Scientist: What surface does this minibinder cover?

Colleague: A largely helical patch on the Dictyostelium discoideum homolog of NIP7, a 60S ribosome subunit biogenesis protein. Every structure and outcome here is computed, with nothing measured.

Scientist: The target reads: MRPMTEEESKTFFEKLIKFIGKNVTLLIQRKDEPYCFRIQKNKVYYVSEELMKRSQNIPREGLCSLGTCFGRFTKTGKFKLNITCLDYLAQYAKYKVWVKPSSEMSWMYGNNLLKAGLGRITEDTPANQGVVLFSMNDVPIGFGVTSKSTHECRKLDPQALVVYHYGDVGEYLRDEDIM

The 94-residue binder starts as: SRPKNFYVYTPEVDAGIEELLEELRDLVENGDHSGSELSEEEKEEFKEIMRQIIRKVEEMLEERRADGGKDTELNSRIFEILMALIVLAKYELQ

Predicted complex (target, then binder):
Amino acid sequence: MRPMTEEESKTFFEKLIKFIGKNVTLLIQRKDEPYCFRIQKNKVYYVSEELMKRSQNIPREGLCSLGTCFGRFTKTGKFKLNITCLDYLAQYAKYKVWVKPSSEMSWMYGNNLLKAGLGRITEDTPANQGVVLFSMNDVPIGFGVTSKSTHECRKLDPQALVVYHYGDVGEYLRDEDIM
Amino acid sequence: SRPKNFYVYTPEVDAGIEELLEELRDLVENGDHSGSELSEEEKEEFKEIMRQIIRKVEEMLEERRADGGKDTELNSRIFEILMALIVLAKYELQ
């Protein structure tokens, strides 16, 4: 594992901050112990500094078990968050969307969320905002980007798009290399 | 090469950055508890804390560049903090 470059760090934090905003400070400055972001190949991991020091001689295949994969860089140099960081996104995202039971499976098949499937949305959520999606039982089921603000959602037809799909928990079943 | 990154061979500098990060964290955490945006006063406090951290980090980077120091672990964490705060400033202060 190596540190990210300046360009990698900018691209990564731009994507992450779109979802968690100022709460990124809670990730970079933990109360319990120091953590850091490290890249291996094209994947970014969030890992304890102490654990990483103790494991300097660990083979590359074992390094992914030391931390949480936040996502990967594409060949064009963009960053994509992976569902494996959902617990962190759910913990720190300010803006949230709750999906009606009737639309949960559609979301988990990779479809965008329509107004008809929108159960709740946080007050004053902007358009083009990173959000975490929850079941009505407060279980995180994915993440995406709003197409419409909270205010706009109140006026929409049932077929109108409200959240673009970026990731869902069904990916754990479909993608064996997700880790 | 140098000892572990805890060598905090400049403990006053590292402690100063840690204290400012804790202040920034506390400011963010308090706002999150209330569920409201930072007030204008809190936004100015957030900016001032970020500016102080950036100055300290730039000073540290300047010193390390001058002696050719390449303690990647220490430098890379501070660099990540700087990059995260710069990106955050674009979102929160623009």

Changed residues are always the binder's, and the partners they touch are the target's. The first round puts histidine in place of Arg25, serine in place of Glu73 and lysine in place of Glu92. What happens?

Colleague: Arg25, on helix 1, touches target Leu26, Gln29 and Lys31; the others make little contact. The variant badly underperforms the baseline, our running best, in silico. It cannot be placed reliably, so contacts offer no explanation.

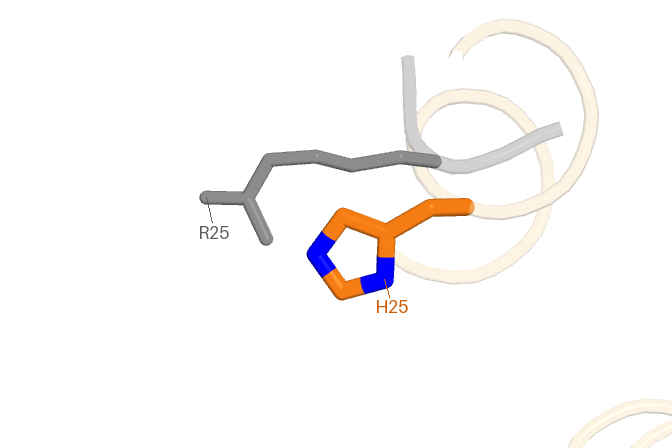
Histidine (orange) in place of Arg25 (gray), with no target residue (otherwise blue) near enough to draw. Here and below, any dashes link polar atoms that lie close in one sampled model; a bond that most other predictions lack is treated as absent in the text.

Scientist: Aspartate in place of Asn5 and serine in place of Glu37?

Colleague: Both lie in loops, and only Glu37 has a partner, target Lys94. The pair is predicted to be harmful. Ser37 trades a salt bridge for a hydrogen bond, so lost charge attraction may be responsible.

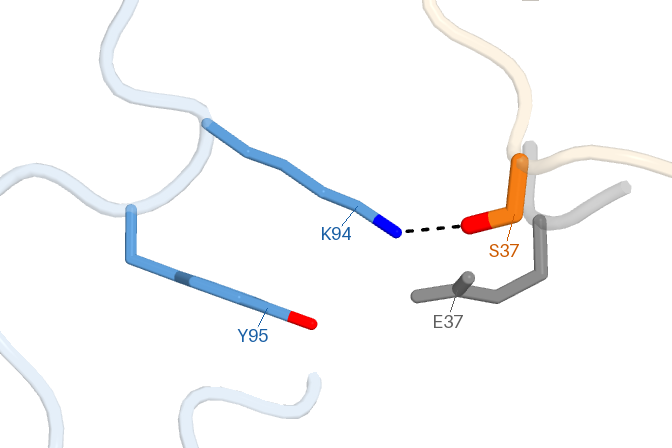
Serine in place of Glu37, with target Lys94 and Tyr95.

Scientist: Glutamine in place of Arg25, glutamate in place of Phe79 and leucine in place of Val87?

Colleague: Arg25 sits as before; on helix 3, Phe79 meets target Glu6, and Val87 meets Phe13, Glu14 and Ile17. These changes are predicted to diminish binding sharply. No dependable complex emerges, though Glu79 might repel target Glu6.

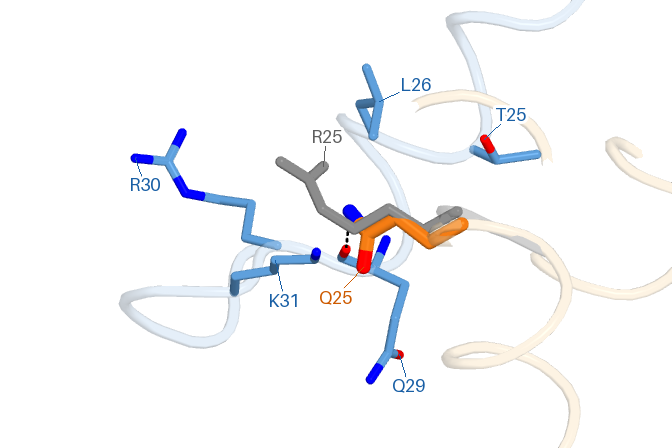
Glutamine in place of Arg25, with target Leu26, Gln29 and Lys31.

Scientist: Glutamate in place of that same Arg25, with lysine in place of Leu88?

Colleague: Leu88 rests against target Ile17, Gly21 and Lys22. In silico, this underperforms heavily, with no trustworthy placement. Lysine plausibly suits neither greasy Ile17 nor positive Lys22.

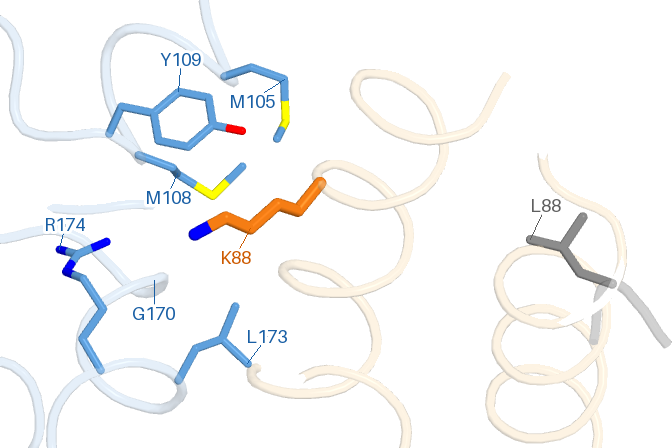
Lysine in place of Leu88, with target Met105, Met108 and Tyr109.

Scientist: Asparagine in place of Glu73, leucine in place of Met83 and glutamate in place of Tyr91?

Colleague: Glu73 is free, Met83 covers target Glu6, Ser9 and Lys10, and Tyr91 covers Ile17. The set is predicted to diminish binding. Leu83 misses Lys10, and Glu91 brings charge against nonpolar Ile17; either could hurt.

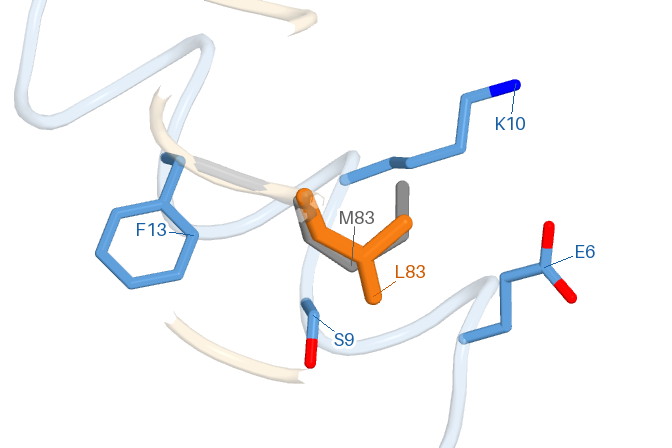
Leucine in place of Met83, with target Glu6, Ser9 and Lys10.

Scientist: Valine in place of Ser76, and asparagine in place of that Met83?

Colleague: Ser76 touches target Pro3 and hydrogen-bonds to Arg38. This variant far outperforms the baseline in silico and replaces it. The binder shifts, with Val76 on Pro3 and Asn83 on Ser9. Valine may suit proline's nonpolar ring, but the two effects are inseparable.

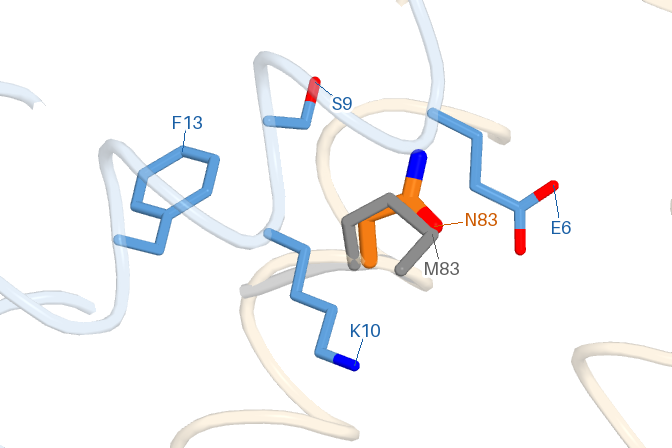
Asparagine in place of Met83, with target Glu6, Ser9 and Lys10.

Scientist: Phenylalanine in place of Asn83 and glycine in place of Ala84?

Colleague: Asn83 touches target Ser9, while Ala84 faces Phe13 and Ile28. The changes are predicted to boost binding, and both carry forward. Phe83 spans Glu6 and Ser9, and Gly84 only grazes the target. The ring's broader coverage may help.

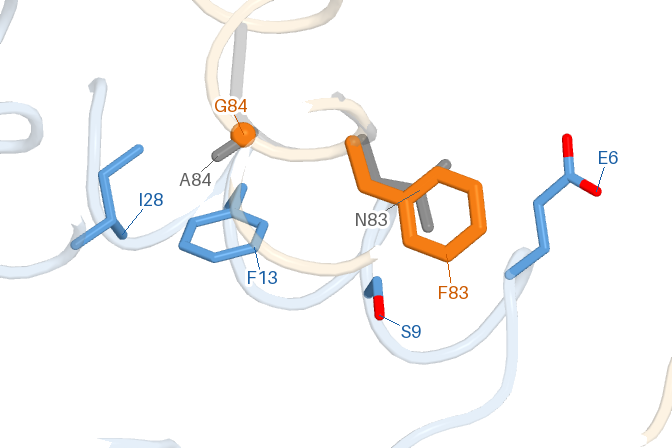
Phenylalanine in place of Asn83 and glycine in place of Ala84, with target Glu6, Ser9, Phe13 and Ile28.

Scientist: Isoleucine in place of Phe6 and lysine in place of Arg77?

Colleague: Loop residue Phe6 brushes target Pro3 and Met4; Arg77 lies on Pro34 and pairs with Glu49. The result underperforms in silico. Lys77 keeps the pairing, but binder Glu80 loses its salt bridge to target Arg38, a possible cause.

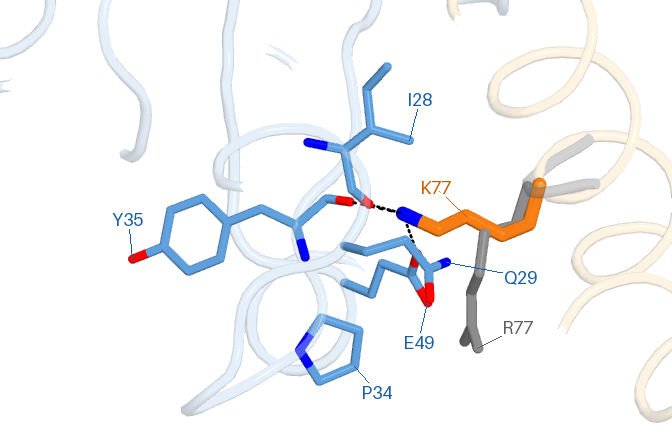
Lysine in place of Arg77, with target Pro34 and Glu49.

Scientist: Leucine in place of Phe83 and alanine in place of Leu85?

Colleague: Phe83 covers target Glu6 and Ser9, and Leu85 meets Ile28. The pair is predicted to be harmless, but is not kept. Leu83 adds Lys10, perhaps offsetting Ala85's fainter contact.

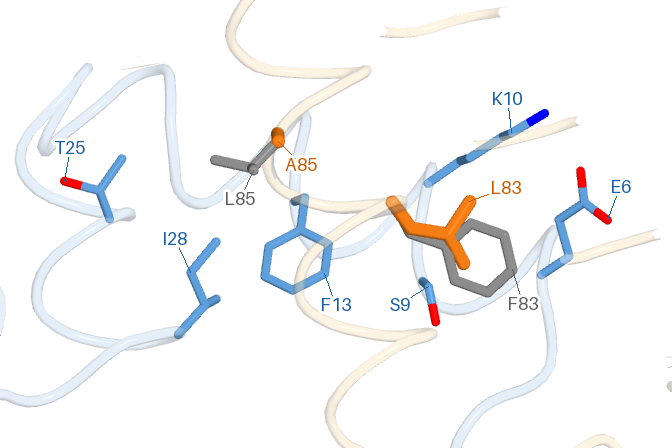
Leucine in place of Phe83 and alanine in place of Leu85, with target Ser9, Lys10 and Ile28.

Scientist: Tyrosine in place of Val87 and isoleucine in place of Leu88?

Colleague: Val87 nestles among target Lys10, Phe13, Glu14 and Ile17; Leu88 meets Ile17, Lys22 and Val24. This is predicted to be very harmful. The binder's position becomes uncertain, possibly because tyrosine overfills valine's space.

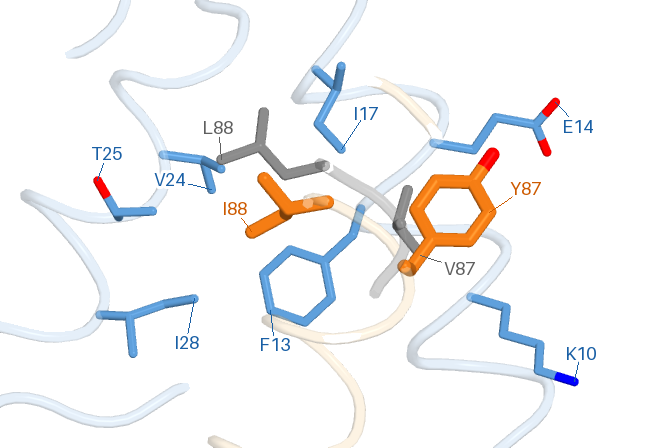
Tyrosine in place of Val87 and isoleucine in place of Leu88, with target Phe13, Ile17 and Val24.

Scientist: Serine in place of Ile53, methionine in place of Arg77 and threonine in place of Leu85?

Colleague: Ile53, on helix 2, touches target Thr25; Arg77 holds Pro34 and Glu49, and Leu85 meets Ile28. In silico this matches the baseline, which stays. Ser53 hydrogen-bonds to Gln29, and Met77 lies against both of arginine's partners, suggesting that salt bridge is dispensable.

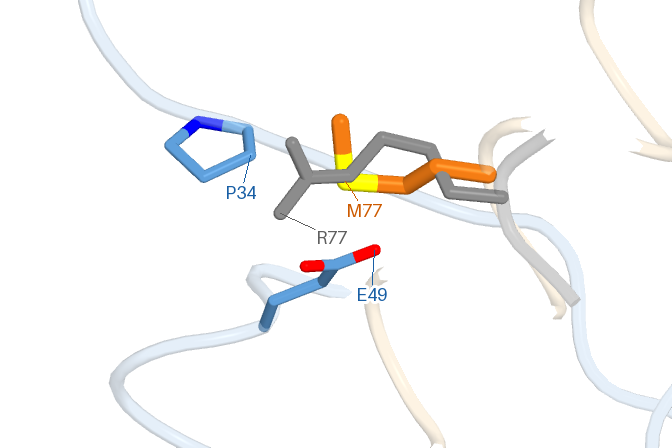
Methionine in place of Arg77, with target Pro34 and Glu49.

Scientist: Glutamate in place of Phe46, with lysine in place of that Arg77?

Colleague: Phe46, on helix 2, leans on target Lys22. Together they are predicted to diminish binding. Glu46 gains a salt bridge to Lys22, but the binder shifts. Lys77 again lacks the Pro34 contact that arginine and methionine share, which may matter.

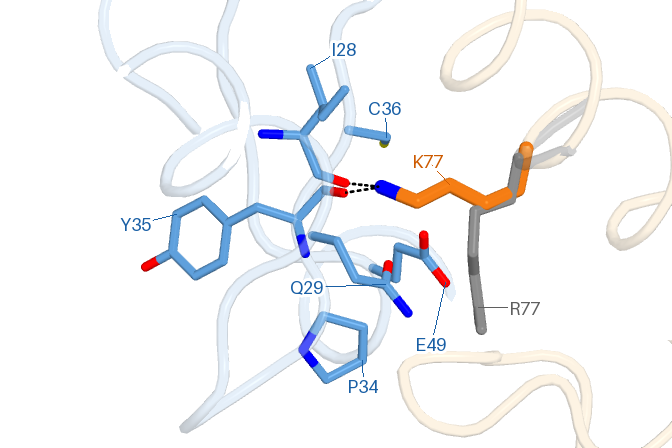
Lysine in place of Arg77, with target Ile28, Pro34, Tyr35 and Glu49.

Scientist: Glutamate in place of Tyr7, methionine in place of Ile49 and phenylalanine in place of Glu73?

Colleague: Tyr7 touches target Pro3, Ile49 has no steady partner, and Glu73 now pairs with Arg38 and meets Lys53. The trio outperforms in silico and joins the baseline. Glu7 keeps Pro3, Met49 reaches Lys22, and Phe73 covers target Glu49, Met52 and Lys53. Added nonpolar packing probably contributes.

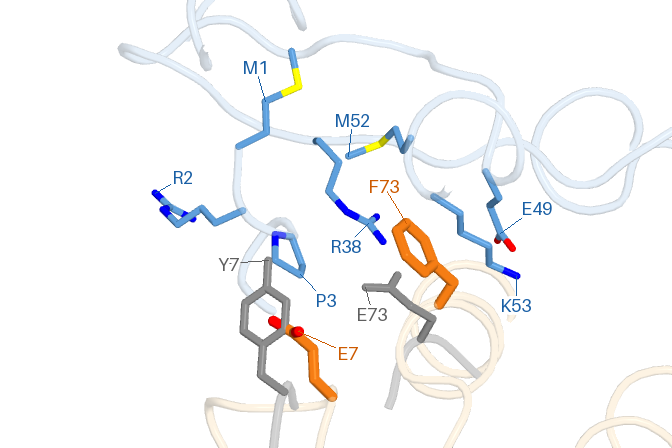
Phenylalanine in place of Glu73 and glutamate in place of Tyr7, with target Pro3, Met52 and Lys53.

Scientist: Phenylalanine in place of Gly16 and methionine in place of Glu80?

Colleague: Gly16 is free; Glu80 hydrogen-bonds to target Phe37's backbone and pairs with Arg38. This probably underperforms in silico. Phe16 skims Glu6, and Met80 contacts Phe13, Ile28, Cys36 and Phe37, which may not repay the lost polar bonds.

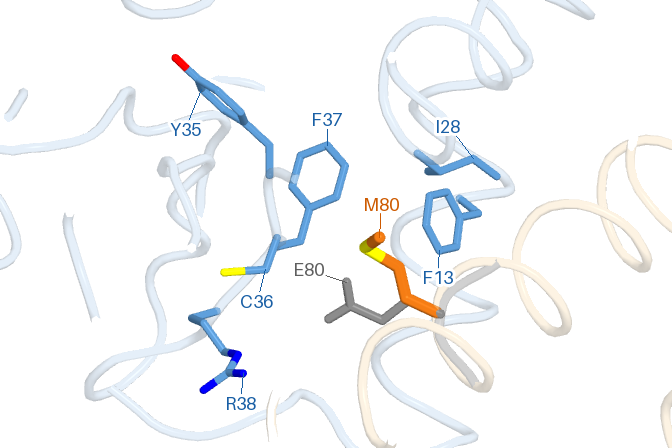
Methionine in place of Glu80, with target Phe13, Phe37 and Arg38.

Scientist: Tyrosine in place of Glu7 and alanine in place of Gly84?

Colleague: Glu7 rests on target Pro3, and Gly84 skims Phe13, Ile17 and Ile28. These reversions are predicted to be harmless, though neither is kept. Tyr7 hydrogen-bonds to Met4's backbone and Ala84 fits against Phe13 and Ile28, so a methyl group seems tolerable.

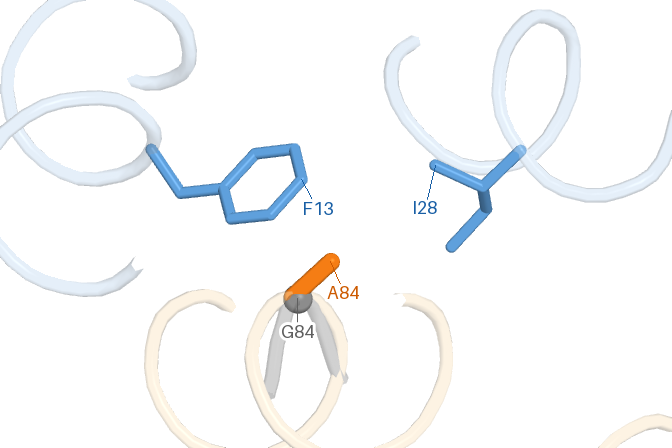
Alanine in place of Gly84, with target Phe13 and Ile28.

Scientist: Glutamate in place of Val76, tryptophan in place of Arg77 and isoleucine in place of Glu80?

Colleague: That stretch holds target Pro3, Pro34, Phe37, Arg38 and Glu49. The variant underperforms severely in silico. No reliable arrangement appears, perhaps because several neighbouring anchors vanish together.

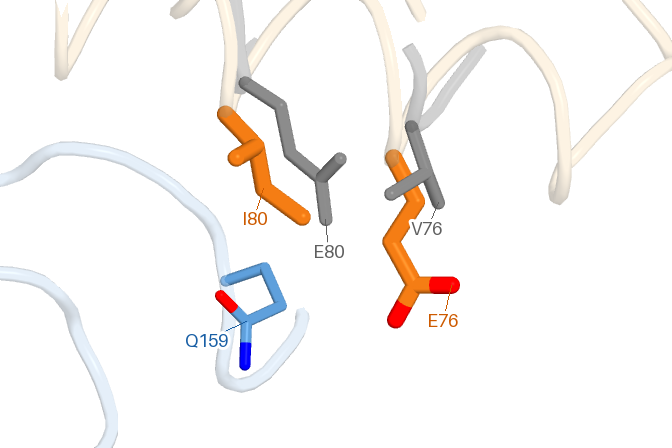
Isoleucine in place of Glu80 and glutamate in place of Val76, with target Gln159.

Scientist: Histidine in place of Phe73 and isoleucine in place of Gly84?

Colleague: Phe73 spans target Glu49, Met52 and Lys53; Gly84 makes only faint contact. The pair is predicted to diminish binding greatly. His73 retains only Lys53, while Ile84 presses on Phe13, Val24 and Ile28, where its bulk may disturb the helix's seating.

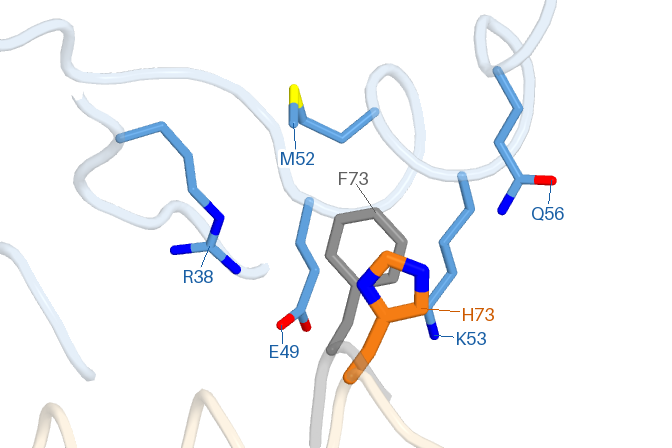
Histidine in place of Phe73, with target Glu49, Met52 and Lys53.

Scientist: Leucine in place of Phe6, isoleucine in place of Leu21 and methionine in place of Glu80?

Colleague: Phe6 grazes target Met4 and Glu6, Leu21 is now free, and Glu80 holds Phe37 and Arg38. This is predicted to be very harmful. Leu6 meets Pro3, and Met80 again swaps polar bonds for packing, a likely cost. The contacts don't explain the steeper drop.

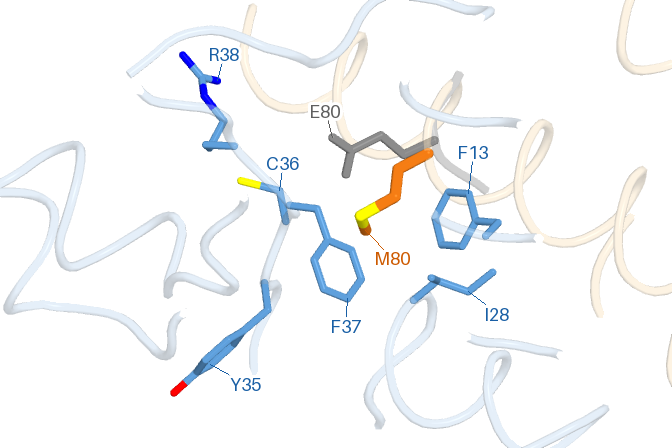
Methionine in place of Glu80, with target Cys36, Phe37 and Arg38.

Scientist: Glutamine in place of Phe73, leucine in place of Phe83 and alanine in place of Leu85?

Colleague: Phe73 covers the patch around target Met52, Phe83 meets Glu6, Ser9 and Phe13, and Leu85 brushes Thr25 and Ile28. Predicted binding is about level, so the baseline stands. Gln73 hydrogen-bonds to Arg38 and Leu83 adds Lys10, possibly compensating for the lost rings.

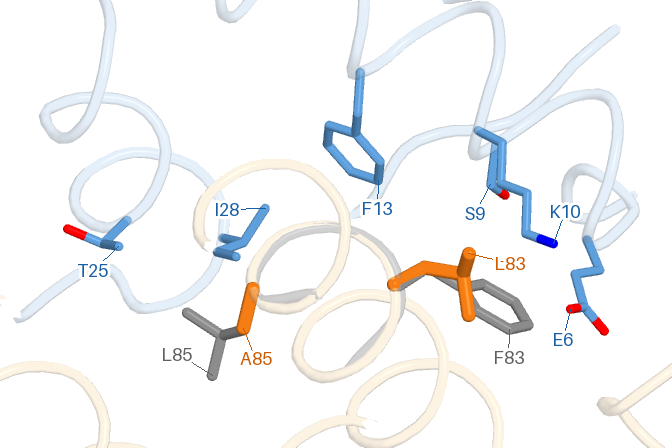
Leucine in place of Phe83 and alanine in place of Leu85, with target Lys10, Phe13 and Ile28.

Scientist: Which design is best overall?

Colleague: The one from round thirteen, which far outperforms the start in silico. It carries Glu7, Met49, Phe73, Val76, Phe83 and Gly84: SRPKNFEVYTPEVDAGIEELLEELRDLVENGDHSGSELSEEEKEEFKEMMRQIIRKVEEMLEERRADGGKDTFLNVRIFEILFGLIVLAKYELQ

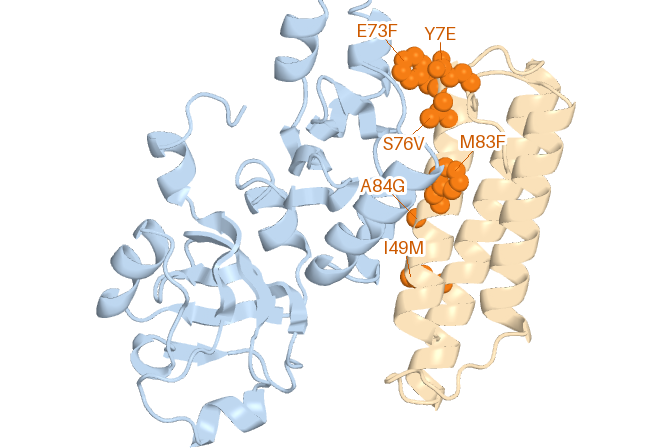
The final complex, with the target pale blue, the binder pale orange and side chains differing from the start as orange spheres.

Scientist: What does this target want from a binder?

Colleague: The predictions favor an interface carried by helix 3, though grouped changes blur individual credit. They favor Glu80 bonding to target Phe37 and Arg38, Val76 on target Pro3, and arginine or methionine at binder position 77 against target Pro34. Binder Val87, Leu88 and Tyr91 supply hydrophobic cover around target Ile17, while position 84 suits glycine or alanine. Binder position 73 accepts phenylalanine or glutamine, and 83 phenylalanine or leucine. They argue against bulk at 84 or 87, lysine at 77, charge at 88 or 91, and a nonpolar side chain at 80.